# Side-chain edits in a minibinder against a Colwellia response regulator receiver protein

The target is a response regulator receiver protein from Colwellia: MSPSVLICDDSNMARKQVLRSLPQEWKDSVQIACNGAEALTILRDNSIEILFLDLTMPGIDGIGVLQGIQKLNLDCSVFVISADIQPEMQSKVKALGAKEFMRKPVQSDALLNNLQQHGLI

The starting design is a 66-residue minibinder: PPNLEFPSEEARRAHQAELRALLADLQAEHRRVKRRIAQGDRTPATFRRFERVESFMGAARFLATQ

Predicted structure:
Amino acid sequence: MSPSVLICDDSNMARKQVLRSLPQEWKDSVQIACNGAEALTILRDNSIEILFLDLTMPGIDGIGVLQGIQKLNLDCSVFVISADIQPEMQSKVKALGAKEFMRKPVQSDALLNNLQQHGLI
Amino acid sequence: PPNLEFPSEEARRAHQAELRALLADLQAEHRRVKRRIAQGDRTPATFRRFERVESFMGAARFLATQ
Repeated sequence: MSPSVLICDDSNMARKQVLRSLPQEWKDSVQIACNGAEALTILRDNSIEILFLDLTMPGIDGIGVLQGIQKLNLDCSVFVISADIQPEMQSKVKALGAKEFMRKPVQSDALLNNLQQHGLI
Repeated sequence: PPNLEFPSEEARRAHQAELRALLADLQAEHRRVKRRIAQGDRTPATFRRFERVESFMGAARFLATQ
């Protein structure tokens, strides 16, 4: 019943904020990536249904992960969580297939509302 | 679409190094699955794994041209 979820963010605090906001029953199935390469490896080895993705990471960043997902045509619902609020960036991630763009710090009500609006809860 | 902009030469090098490491890992897995097929493991699951690894190699190469 719980979806396969990946949280990709190089900040421990940011990952905890997302995890805390998720339905309790999902938390045992959540996987963590601290950078883009880890995220892509987990996406290779698992059927991830929902990805919470930070944009700013060293190495392969969130835009790179989004480009990879789009190139691979993965059936993965991506929710971007970023401190970068520029409208150009919001438009760019939506064009790359992200379902939503959420501002850091993540708010539990906003995250749950976005999941509900996309039929994921 | 324009190439990725990096805030520093160090950031660009980190991006390329991570892509090279990812590609090397994918190539190693590709060889492992190819060997399994050659040894007689020709189940649909094994062929799906082979195709998935190839797809990710393609994506990593695409990202390396950005």

The site is mostly helical. Target residues A37, L40, L43, R44 and D45 form one stretch, and I63, G64, Q67, K71 and L72 form another, with G59, I60 and L74 in adjoining loops. The binder lays two helices across this surface. Every structure here is computed, and every verdict on binding comes from a prediction, not a measurement.

## F56L

F56, on the binder's second helix, rests against target L43, R44 and L72. Predicted binding after F56L is much weaker than for the starting design. The model finds no reliable placement for the variant, which suggests that leucine, though hydrophobic, cannot replace the broad aromatic face.

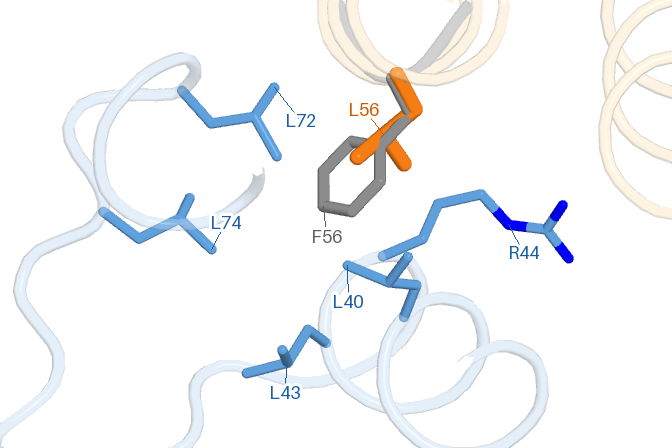
F56L overlaid on the earlier pose, with the old side chain gray, the new one orange, and target residues including L43, R44 and L72 blue. Dashes in these pictures mark polar contacts in a single prediction; a bond that most other predictions lack is treated as absent in the text.

## L19D

This edit puts a carboxylate on the first helix, where L19 touches target I60. According to the structural model, L19D sharply decreases binding. No dependable complex emerges, probably because burying a charge against isoleucine is costly.

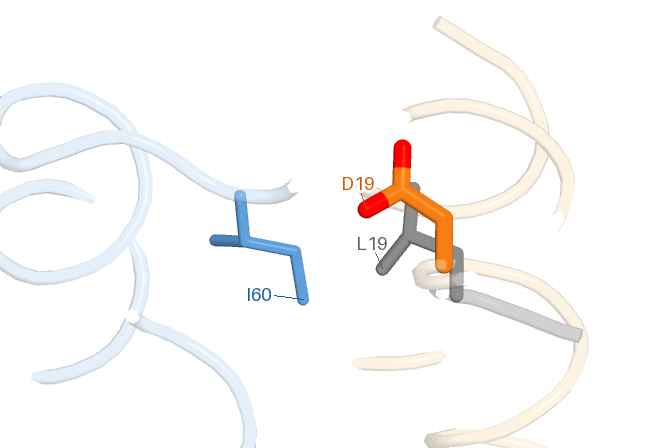
L19D superimposed on the earlier pose beside target I60.

## R52T

Binder R52 reaches from the second helix to hydrogen-bond with the backbone of target L43 and R44. Placed in the current lead, R52T shifts predicted binding very unfavorably. The docking becomes uncertain; threonine is presumably too short to reach those backbone groups.

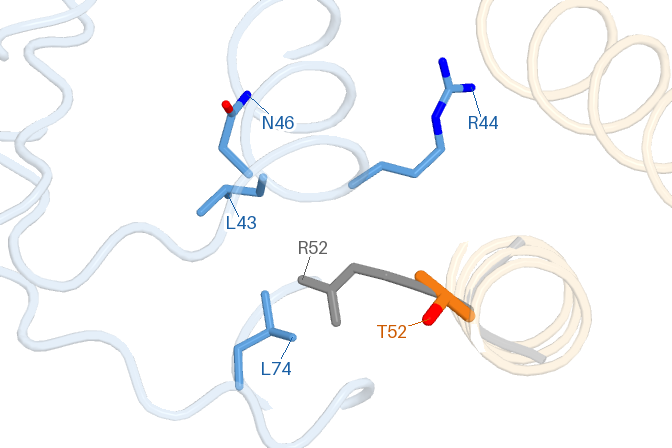
R52T overlaid on the earlier pose near target L43, R44 and N46.

## L26V

L26, on the first helix, lies against target R44. All told, the L26V variant is predicted to bind far more weakly. It has no trustworthy pose to inspect, but valine's shorter, beta-branched shape may suit both the contact and the helix poorly.

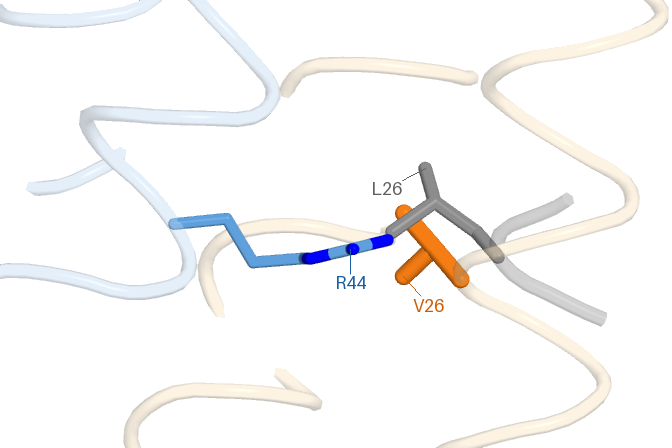
L26V beside target R44.

## E18H

On the first helix, E18 contacts target A37, G59 and I60 and hydrogen-bonds to the I60 backbone. Modelled binding after E18H is much weaker. The binder no longer docks convincingly, perhaps because a rigid ring fits badly so close to the target loop.

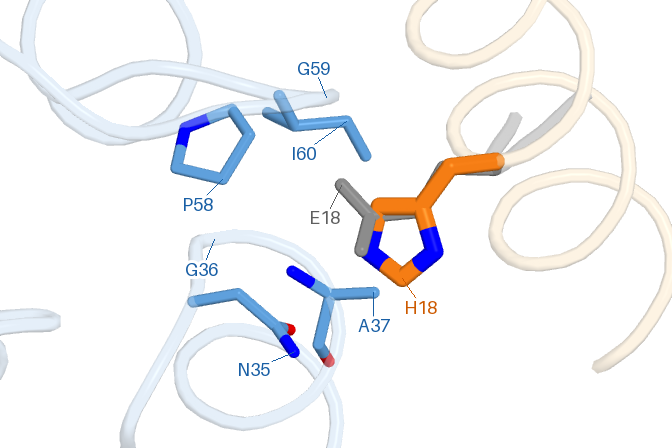
E18H superimposed on the earlier pose near target A37, G59 and I60.

## L26N

Here a polar amide replaces the leucine that leans on target R44. According to the structural model, L26N greatly increases binding. N26 hydrogen-bonds to R44, and binder H15 gains a contact with target G59. The likely lesson is that this arginine is better served by a polar partner than by nonpolar contact alone. The L26N design becomes the current lead.

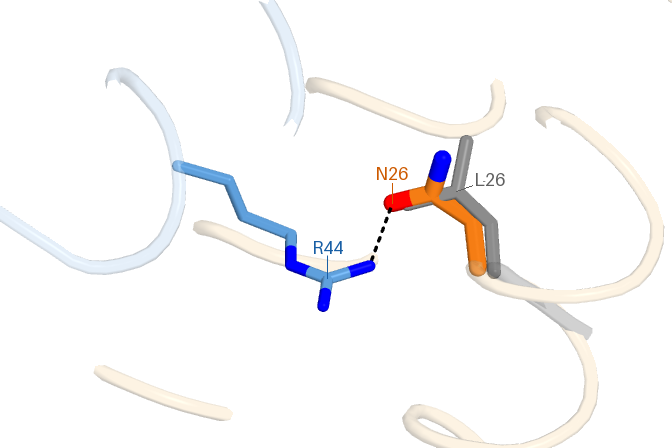
L26N beside target R44.

## L4R

L4 sits in a binder loop and has no consistent target contact. Added to the current lead, L4R leaves predicted binding about where it was. R4 forms a salt bridge with target D61 and touches I63, while binder V53 meets target R44. However, binder E18 and L63 lose their packing against target A37 and G64, respectively. The gains and losses may cancel, and the edit is not kept.

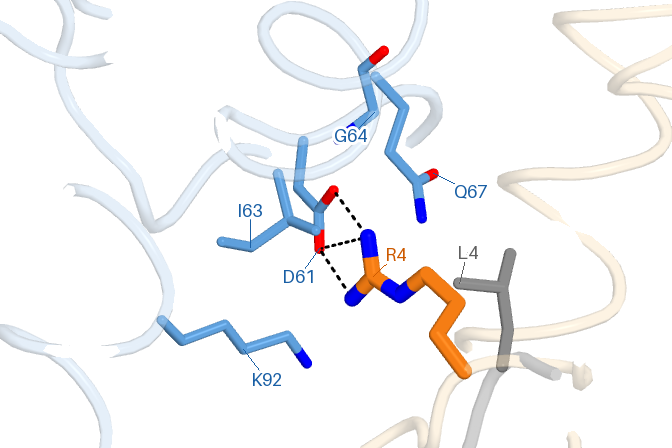
L4R near target D61 and I63, with the old binder overlaid on the new pose.

## S55A

S55, on the second helix, only grazes target L72. All told, the S55A variant is expected to bind about as well as the current lead. Alanine makes the same marginal contact, so the hydroxyl seems to contribute little. Serine stays.

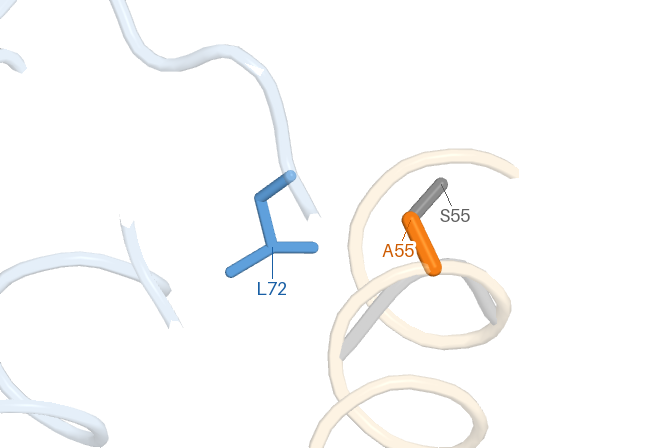
S55A beside target L72.

## L22I

L22, on the first helix, sits against target L40. Computed binding after L22I is much weaker, and the model cannot settle on a bound arrangement. Since the two side chains are isomers, shape is the likely issue: isoleucine branches nearer the backbone and may not fit the same space.

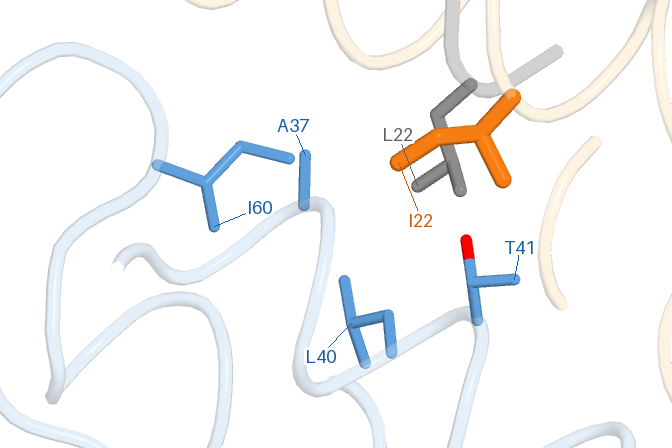
L22I among target A37, L40, T41 and I60.

## E29D

E29, further along the first helix, lies against target R44; aspartate keeps its charge but is one methylene shorter. In the structural model, E29D greatly decreases binding. No reliable pose results, so I can only infer that glutamate's reach or its greater helix propensity matters.

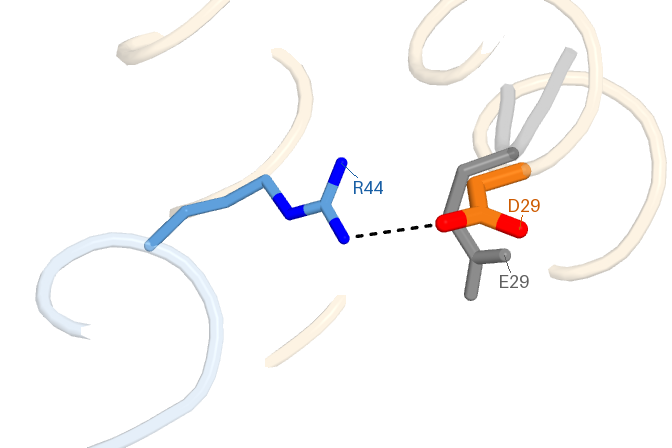
E29D beside target R44.

## E18A

In the current lead, E18 touches target A37, G59 and I60 and hydrogen-bonds to the backbones of A37 and I60. Introducing E18A shifts predicted binding favorably. A18 still contacts G59 and I60, and binder L22 now reaches I60 too, although binder H15 loses its packing on G59. Possibly the hydrogen bonds never repaid the cost of stripping water from the carboxylate. E18A is carried forward with L26N.

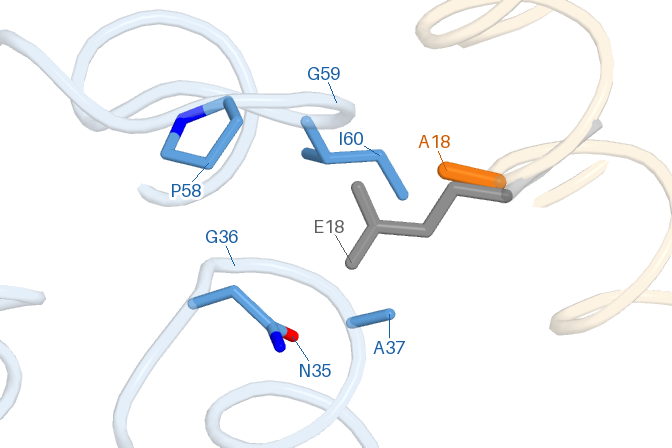
E18A near target A37, G59 and I60.

## F56R

Binder F56 now contacts target L43, R44, L72 and L74. All told, the F56R variant is predicted to bind far more weakly. It yields no credible complex, plausibly because a positive charge is unwelcome among leucines and next to another arginine.

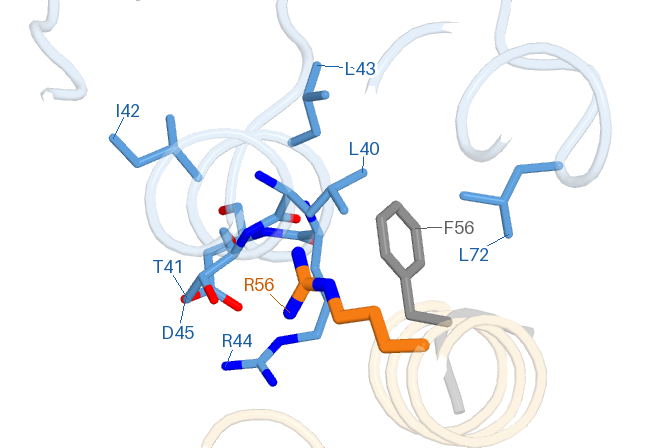
F56R overlaid on the earlier pose near target L43, R44 and L72.

## R52M

Methionine keeps much of binder R52's length but lacks the guanidinium that bonds to the backbone of target L43 and R44. Predicted binding after R52M is much weaker. M52 merely brushes R44, and binder L22, F56 and L63 lose contact with target I60, L74 and G64, respectively. Together with R52T, this suggests that the arginine's hydrogen bonds help seat the whole binder.

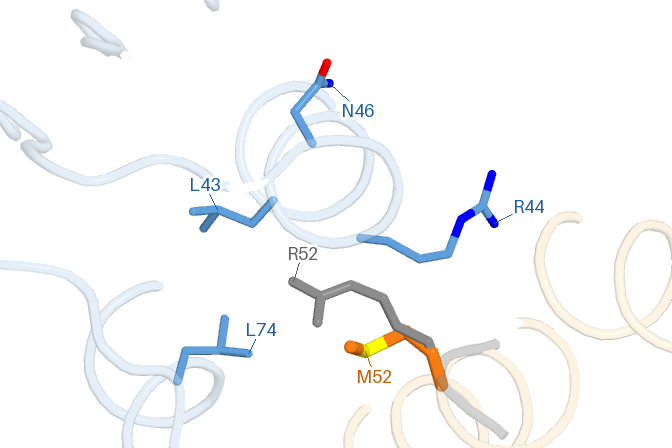
R52M near target L43, R44, N46 and L74.

## L19A

This edit trims the first-helix leucine touching target I60 to a methyl group. According to the structural model, L19A increases binding. A19 retains the I60 contact, and binder L4 settles against target I63 and Q67. In exchange, binder H15 loses a hydrogen bond to the target G59 backbone, and binder L22 and L63 part from target I60 and Q67, respectively. A smaller side chain may let the binder reseat without the charge penalty suspected for aspartate. L19A joins the current lead.

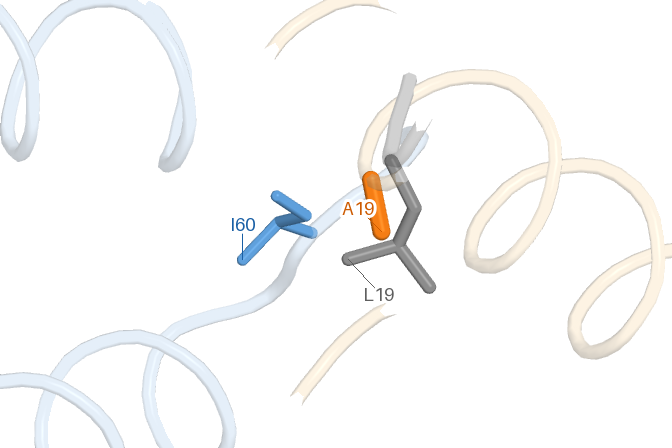
L19A beside target I60.

## F56Y

Tyrosine adds a hydroxyl to the binder ring that lies against target L43, R44, L72 and L74. In the current lead, F56Y leaves modelled binding essentially where it was. Y56 keeps those contacts and adds a hydrogen bond to the L43 backbone, which may only offset the cost of burying the hydroxyl. Phenylalanine stays.

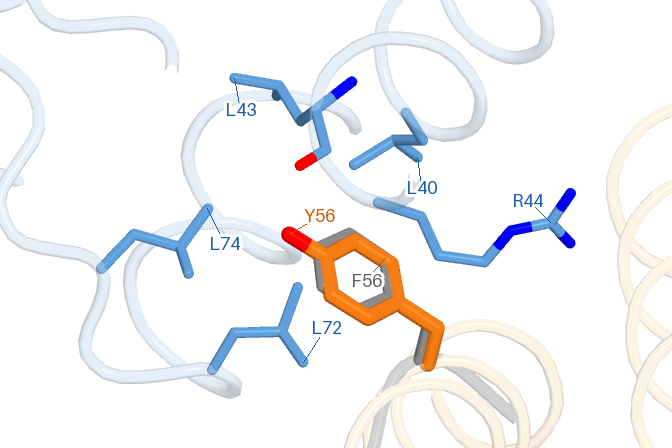
F56Y among target L43, R44, L72 and L74.

## F56D

Here a short acid replaces the same ring, next to target R44 and the surrounding leucines. Overall, the F56D variant is predicted to bind more weakly. D56 touches target R44 and L72 but not L43 or L74. Binder R49 takes over from R52 in bonding to the R44 backbone, binder A59 gains target K71, and binder A19 loses target I60. Lost aromatic packing is the likely cost, though the contacts do not clearly explain why aspartate does less damage than leucine did.

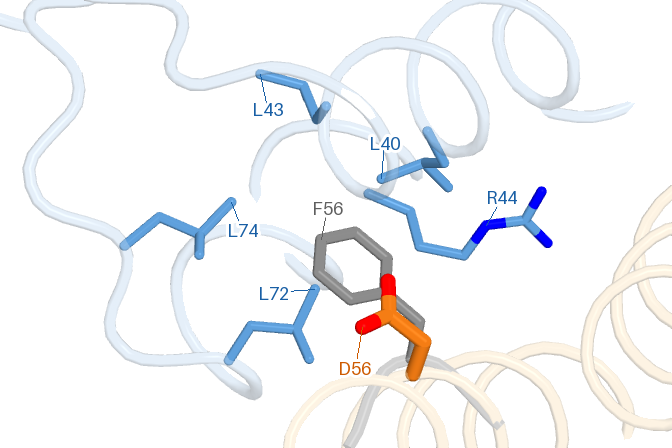
F56D among target L43, R44, L72 and L74.

## A14H

A14, on the first helix, makes only glancing contact with target G59. Expected binding after A14H is about the same. Histidine hardly engages G59 either, suggesting a position at the rim of the interface. The edit is not kept.

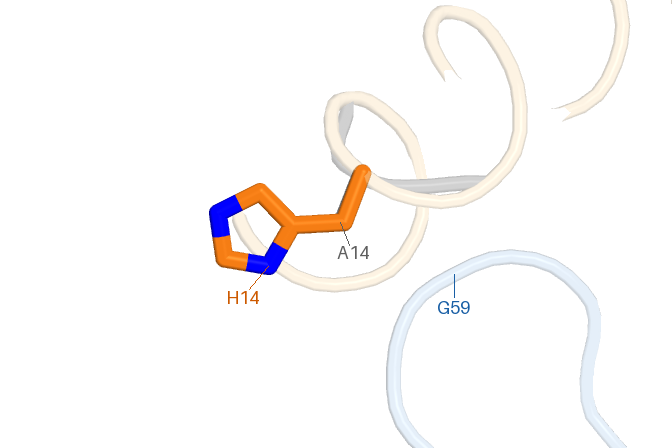
A14H beside target G59.

## A18W

This edit puts the largest side chain where binder A18 meets target G59 and I60. The structural model has A18W sharply decreasing binding, with no well-defined complex. As with histidine, a bulky ring probably has too little room against this loop.

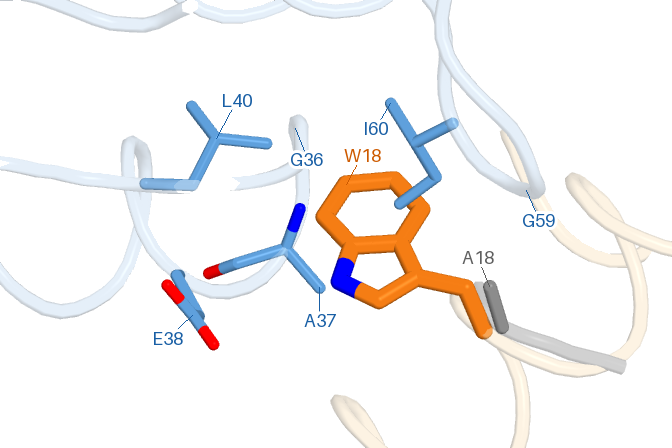
A18W superimposed on the earlier pose near target A37, G59 and I60.

## D25E

D25, on the first helix, forms a salt bridge with target R44. Placed in the current lead, D25E leaves predicted binding roughly unchanged. E25 preserves the bridge, and binder R52 adds packing against R44. Either acid apparently reaches the arginine, and aspartate stays.

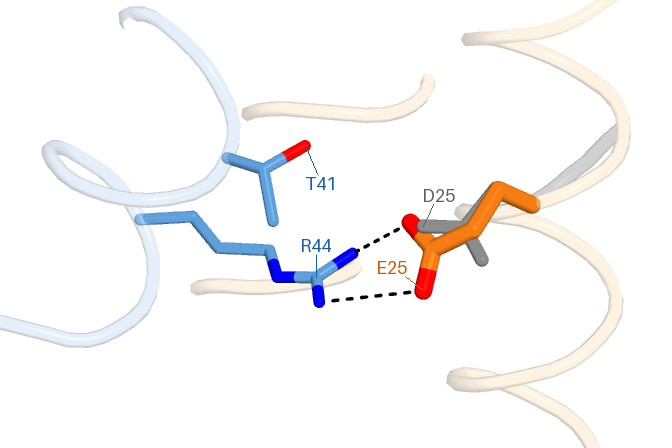
D25E near target T41 and R44.

## The best design and what the target wants

The top-ranked design carries E18A, L19A and L26N and is predicted to bind far more strongly than the start: PPNLEFPSEEARRAHQAAARALLADNQAEHRRVKRRIAQGDRTPATFRRFERVESFMGAARFLATQ

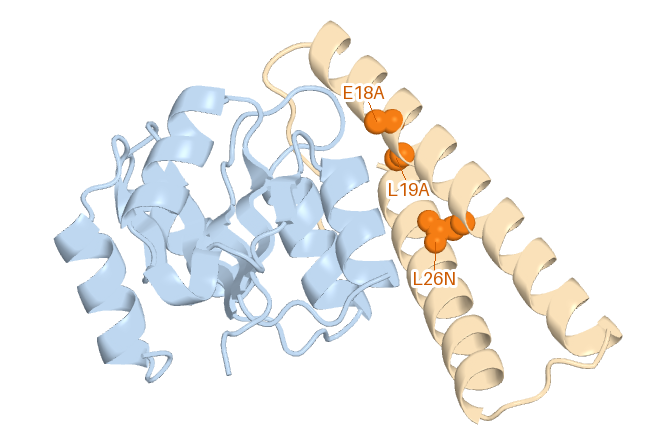
The whole final complex, with the target pale blue, the binder pale orange, and side chains that differ from the start as orange spheres.

The predictions favor a binder organized around target R44. On the first helix, that means an acid at 25 for the salt bridge, asparagine at 26 for a hydrogen bond, and glutamate at 29. On the second, it means arginine at 52 to bond with the target's L43 and R44 backbone, and phenylalanine or tyrosine at 56 to cover the neighboring leucines.

Opposite target G59 and I60, the predictions favor small, nonpolar alanines at binder positions 18 and 19, with leucine at 22 against target L40. Binder R49 pairs with target D45, and binder A59, F62 and L63 touch target L72, K71 and G64, respectively, though no edit tests those positions. The substitutions tried at binder positions 4, 14 and 55 make little predicted difference.

The models argue against rings at binder position 18, an acid at 19, beta-branching at 22 or 26, a shorter acid at 29, and giving up either the arginine at 52 or the aromatic ring at 56.